Changes to a minibinder against a Phenylobacterium SRPBCC family protein

An aspartate in a proline-rich loop marked the site on the target, an SRPBCC family protein from Phenylobacterium sp. It sat against the start of the third helix of a 64-residue minibinder. All structures and outcomes described here were computed, and none was measured in an experiment.

Target sequence: MASAERARWLAMSRQSVETGDLLRNRLPPPRGHSAQGGAAAQRRRYCRLWTGKVGSMSRTVTRAQELEAPEETVFDLLRDPRNIPRWAPNFADMVNLDPASPKYTAAKAGQTFALRLVIAPKARSVDYLREIAPGQEGGAFLRVLPRPGGGSVVVMTVPVPPDGDPENVGEVLRDELDRLAKL

Starting binder sequence: SSMSVEEKVAALQTATPEELLNVFVQGKFSALLAEAKADPNVSPETIEALKRVHKKAENLYLSI

Predicted structure:
Amino acid sequence: MASAERARWLAMSRQSVETGDLLRNRLPPPRGHSAQGGAAAQRRRYCRLWTGKVGSMSRTVTRAQELEAPEETVFDLLRDPRNIPRWAPNFADMVNLDPASPKYTAAKAGQTFALRLVIAPKARSVDYLREIAPGQEGGAFLRVLPRPGGGSVVVMTVPVPPDGDPENVGEVLRDELDRLAKL
Amino acid sequence: SSMSVEEKVAALQTATPEELLNVFVQGKFSALLAEAKADPNVSPETIEALKRVHKKAENLYLSI
């Protein structure tokens, strides 16, 4: 009895409960105009993530780093996630490419996880994604920009869950970007 | 929930990394900390234990 309640409490997803209610209601397909709550709620949540505000309401953290290396050099380093341990060892101790598949496996502290990359070469952006809860992905979102006078700028954004401390996350990002600059 | 604060903290202390990460992304550490601080019967040792596992979960999140 206590063991079952323990397992249930640890596994209970607040988002899954809310999403389950919405999915069970079977709101109309994309053409349905009855989605006053659902579509509006998604847009509000989406806008908050994309427009993240520093300070009172921000649930994302963004840091930037000027680099001596040109944009293409930095982008090539970032698009190969096997380099991650060189600048972000807290993120992963090792990243391997499966020779039979275009998927990456990352390892940290004796655990392995699938690492999914989304790369946009024209924008020089790289997303490092993993599943952080059932049906939910988290990760780091990076972009390489031109720097006036030479070199480049890397911008990195990380979402911060409700239990996360944005100041601590910012310190981790600063450390990682400092390491990246020293490569 | 029928679990006490002490029972929840004990569950977290023996939780797997996947369980800790889920609790973290769902905001349950902040809720439990608020509950613990509001209850005069919860010991300072229990609150410190909760803070330690909360920090462990945050470090797991930052490993992604």

This aspartate, target D163, formed hydrogen bonds with the backbone of binder K28, F29 and S30. Binder helices 1 and 2 met the target helix bearing R6, W9 and L10, while helix 4 reached target N168, V169 and V172. Each round altered the best design so far, called the template. Below, residues belong to the binder unless assigned to the target.

Round 1 made F24K in helix 2, where the phenylalanine lay against target P161, D163 and G164. Introduced into the template, it produced a large predicted loss in binding. The binder could no longer be placed reliably, perhaps because a flexible, charged chain replaced a ring suited to the flat proline and glycine surface.

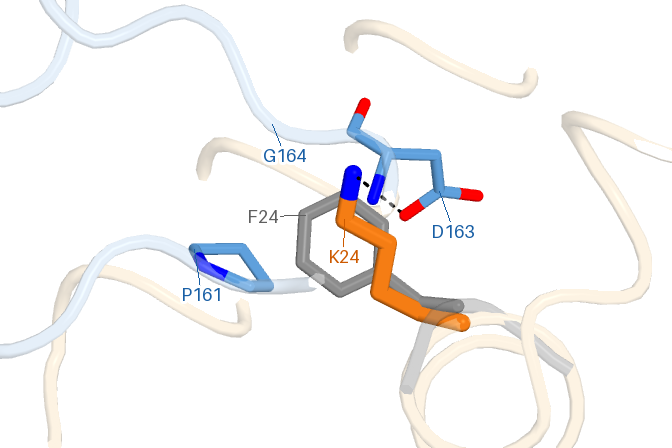
F24K beside target P161, D163 and G164, with the old side chain gray, the new one orange and target residues blue. Only one of the repeated predictions is pictured each time, with dashes for its possible hydrogen bonds; the discussion ignores those that don't recur across predictions.

Round 2 combined V25M and S30K. V25 touched target I132, and S30 bonded to target D163 through both backbone and hydroxyl. As modelled, the pair made little difference to binding, and the template stood. M25 additionally reached target M12, Q136 and P161, while K30 kept its backbone bond and engaged the backbone of target P162 and G164. Hydrogen bonds lost by N22 and Q26 may have offset these additions.

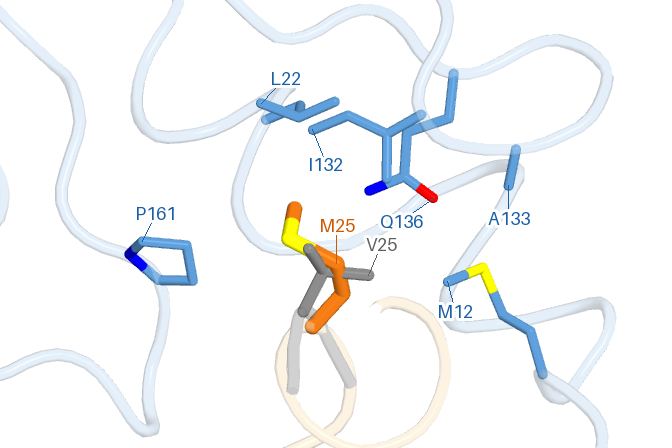
V25M among target M12, I132, Q136 and P161.

Round 3 paired E18D in helix 2 with H54F in helix 4. E18 had no lasting partner, whereas H54 rested on target D163 and bonded to its backbone. All told, the variant was predicted to bind more strongly, and it became the template. D18 grazed target Q111, and F54 stayed against target D163 without the hydrogen bond, which therefore seemed dispensable. This round alone could not apportion the gain.

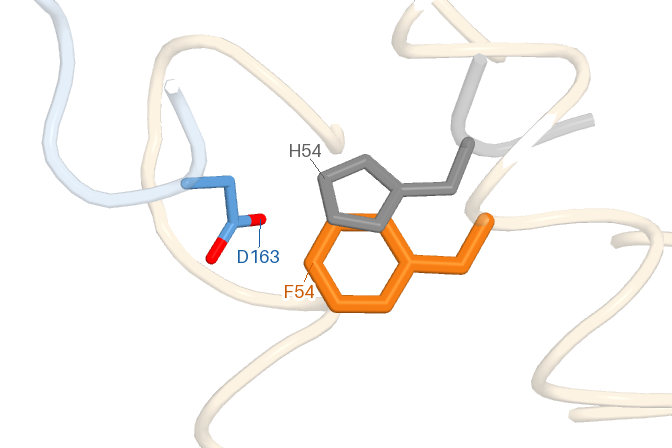
H54F next to target D163.

Round 4 tested K8F and E19D. K8, in helix 1, lay against target W9, and E19, in helix 2, touched target L10 and formed a salt bridge with target R6. In the template, these changes produced a large computed loss in binding. No dependable arrangement emerged. The shorter aspartate may have fallen short of the arginine, although the new ring could equally have been responsible.

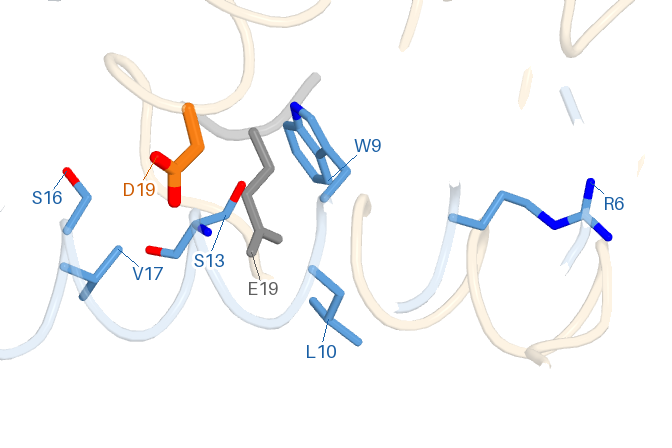
E19D near target R6, W9 and L10.

Round 5 joined A15L with E19M. Both original residues touched target L10, A15 from a loop, and E19 also paired with target R6. By prediction, this was a large loss for binding. The binder's position became uncertain, possibly because methionine could not form the salt bridge or because leucine crowded the loop.

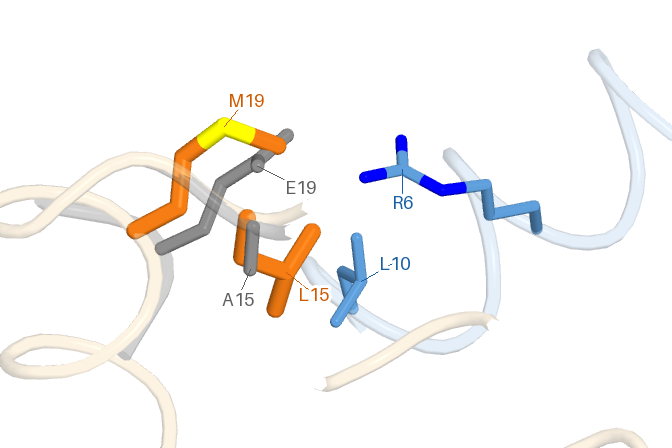
E19M and A15L with target R6 and L10, the variant superimposed on the earlier design's pose.

Round 6 brought in S30Y and Y61W. S30 bonded to target D163, while Y61, in helix 4, lay on target P161 and bonded to the backbone of target P159. Overall, the variant was expected to bind far more weakly. It had no well-defined placement. Either larger ring might have crowded the target loop, but their effects were not separated.

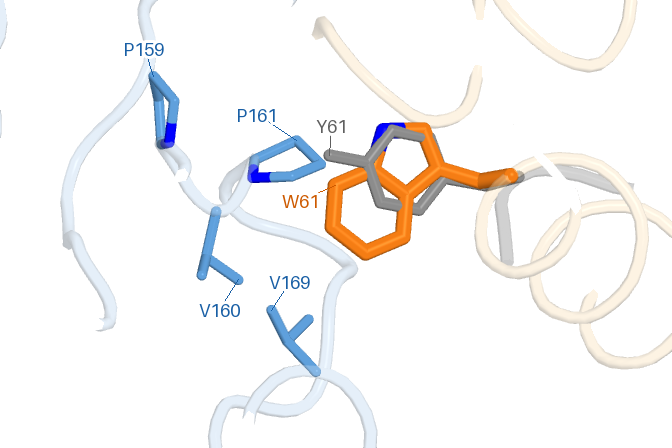
Y61W beside target P159, V160, P161 and V169.

Round 7 made V25F and F54K, replacing a valine against target I132 and P161 and a ring against target D163. Added to the template, the pair produced a predicted loss in binding. Both new residues kept the same partners, F29 came against target D163, and I64 left target I132. These contacts did not clearly explain the decline.

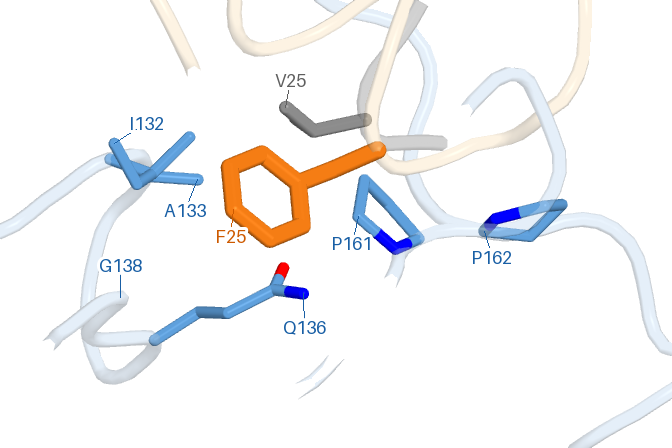
V25F among target I132, Q136, P161 and P162.

Round 8 altered helix 1 with K8M and A11W. K8 leaned on target W9, and A11 sat against target R6, bonding to it through the backbone. As computed, the pair was a major loss for binding. The binder shifted: W11 met target R43, V23 and K28 met target W50, M8 had no steady partner, and M3 left target W9. The tryptophan plausibly did not fit where alanine had, though K8M may have contributed.

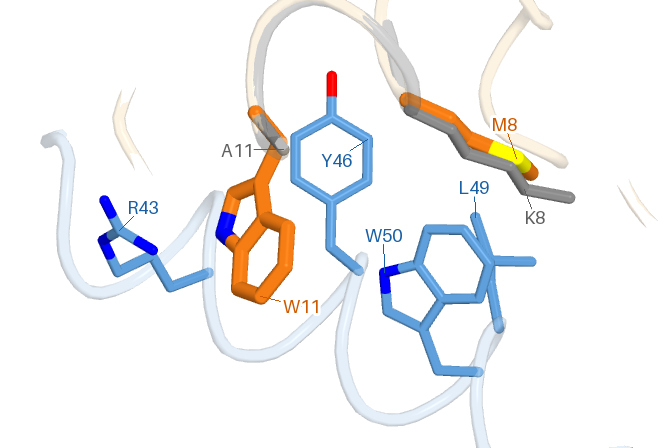
A11W and K8M with target R43, Y46, L49 and W50, the old binder superimposed on the new pose.

Round 9 made L62K in helix 4, where leucine nestled against target N168, V169 and V172. On the whole, this variant was predicted to bind far more weakly. No trustworthy complex resulted, probably reflecting the cost of placing a charge against nonpolar valines.

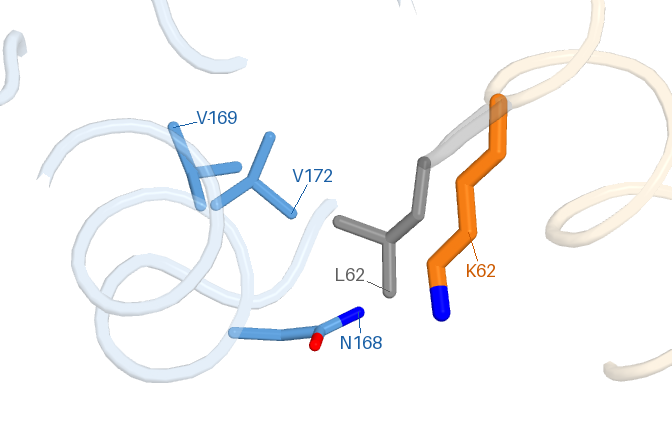
L62K facing target N168, V169 and V172.

Round 10 made S63G in the C-terminal tail, where serine by then only brushed target N90 and K108. Introduced into the template, it produced a predicted gain in binding and was carried forward. The G63 backbone formed a hydrogen bond with target K108, although I64 left target I132. Glycine's conformational freedom may have let the tail turn toward the lysine.

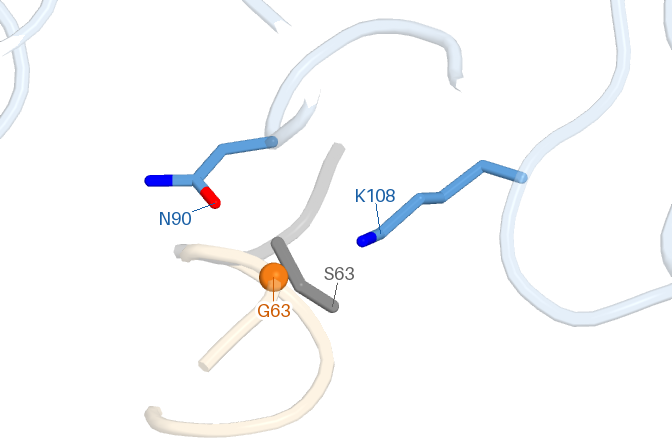
S63G near target N90 and K108.

Round 11 tested V25Q, at a valine then resting on target P161. As modelled, it was a loss for binding. Q25 only skimmed target I132, P161 and P162, and N22 and K28 lost hydrogen bonds to the target backbone. A polar amide presumably suited this largely nonpolar patch poorly.

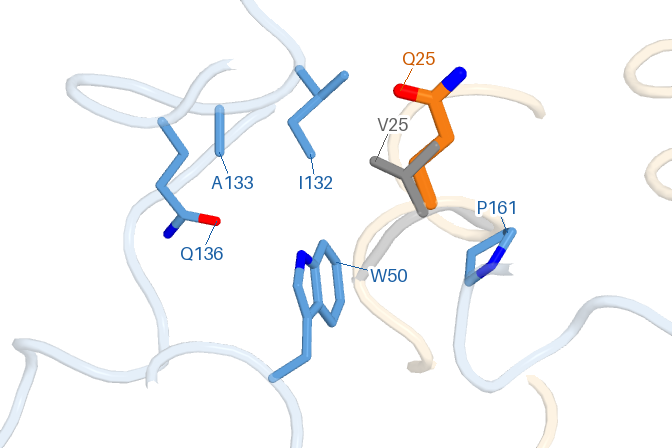
V25Q near target I132, Q136 and P161.

Round 12 combined V23A and S30T. V23, in helix 2, touched target L10, and S30 bonded to target D163. All told, the variant was predicted to bind more strongly, and it became the template. T30 preserved serine's bonds, A23 lightly met target D163, and K28 now lay against target L10. Threonine may have steadied the start of helix 3, or alanine may have made room for K28; neither was tested alone.

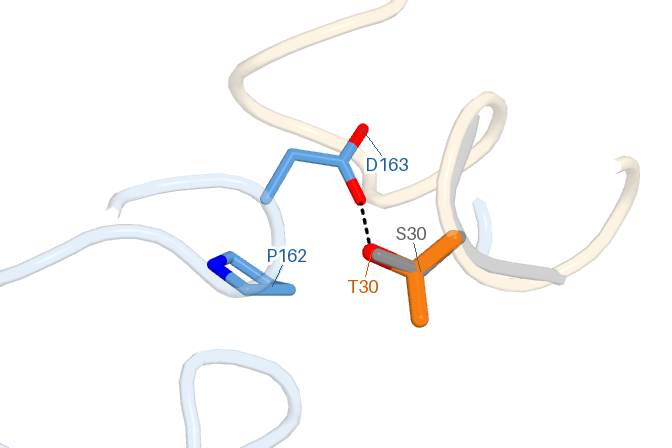
S30T beside target P162 and D163.

Round 13 made D18E, restoring the starting residue where aspartate grazed target Q111. Placed in the template, it produced a computed loss in binding. E18 found no lasting partner. This suggested that aspartate had contributed in round 3, although so faint a contact hardly explained why.

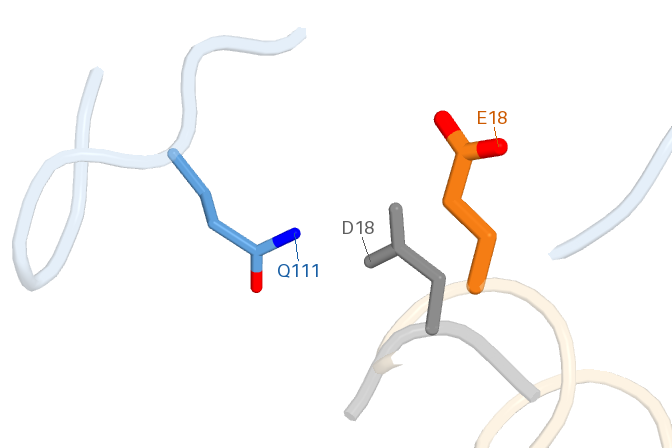
D18E near target Q111.

Round 14 made K28R and F29R in helix 3. Both original residues bonded to target D163 through their backbones, and F29 also rested on it. K28 touched target W9 and L10 and bonded to the backbone of target W9 and M12. By prediction, the pair was a large loss for binding. The arginines kept those hydrogen bonds, but E19 lost its salt bridge to target R6, and Q26 its bond to target Q136. The bulky, charged groups may thus have disturbed the interface indirectly.

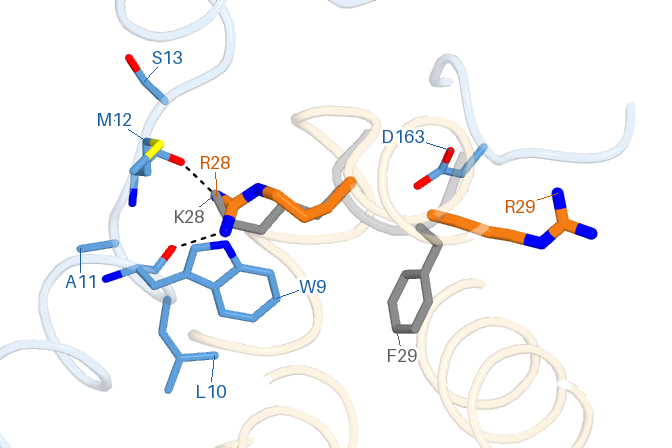
K28R and F29R with target W9, L10, M12 and D163.

Round 15 tested L62F, at the leucine against target N168, V169 and V172. Overall, the variant was expected to bind far more weakly. F62 touched only target V169, and hydrogen bonds from E58 to target N168 and from Q26 to target Q136 disappeared. Together with L62K, this implied that shape mattered here as well as nonpolar character.

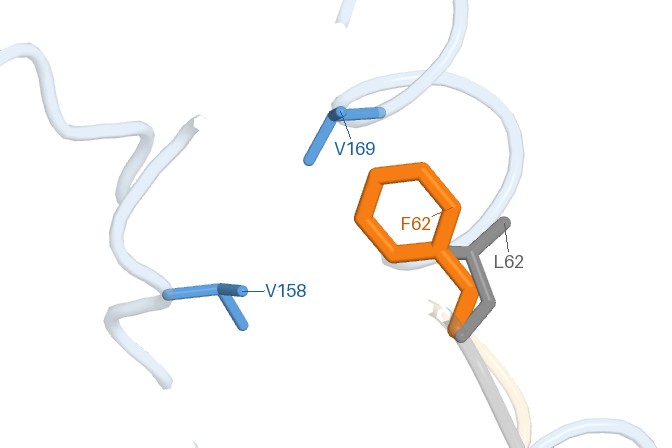
L62F with target V158 and V169, the old binder superimposed on the new pose.

Round 16 made F24D, replacing the ring on target P161, D163 and G164. Introduced into the template, it produced a large predicted loss in binding. The binder had no reliable position. Repulsion from target D163 was possible, but the similar result with lysine pointed to loss of the nonpolar ring as the shared cause.

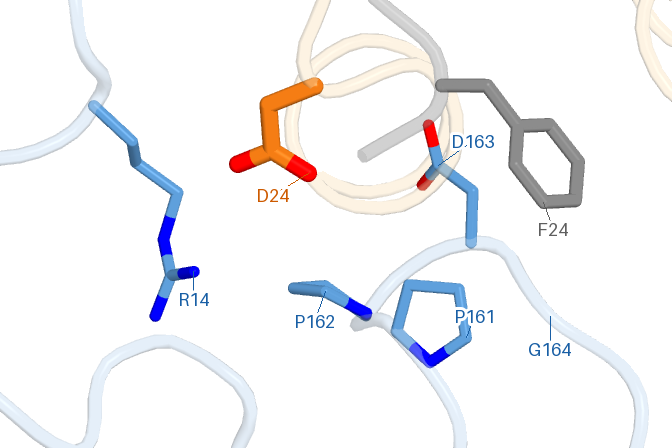
F24D with target R14, P161, D163 and G164, the variant superimposed on the earlier design's pose.

The best design came from round 12 and carried E18D, V23A, S30T, H54F and S63G. It was predicted to bind far better than the starting design, with a confidently modelled interface.

Final binder sequence: SSMSVEEKVAALQTATPDELLNAFVQGKFTALLAEAKADPNVSPETIEALKRVFKKAENLYLGI

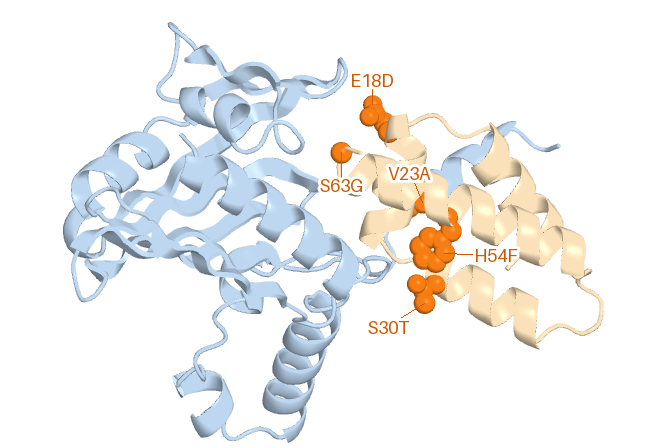
The final complex, with the target pale blue, the binder pale orange and side chains differing from the start as orange spheres.

The predictions favored a binder that held target D163 with the backbone of positions 28 to 30, with threonine at 30 alongside alanine at 23. They favored a nonpolar ring at 24 against target P161, leucine at 62 against target V169 and V172, and a modest nonpolar residue at 25. Aspartate at 18 and glycine at 63 helped at the edges, and phenylalanine was accommodated at 54. Toward target R6, W9 and L10, the preferred designs kept small residues at 11 and 15, glutamate at 19 and lysines at 8 and 28, although this evidence came from paired changes, as did that for keeping F29 and Y61. The clearest things to avoid were either charge at 24, lysine or phenylalanine at 62, and a polar amide at 25.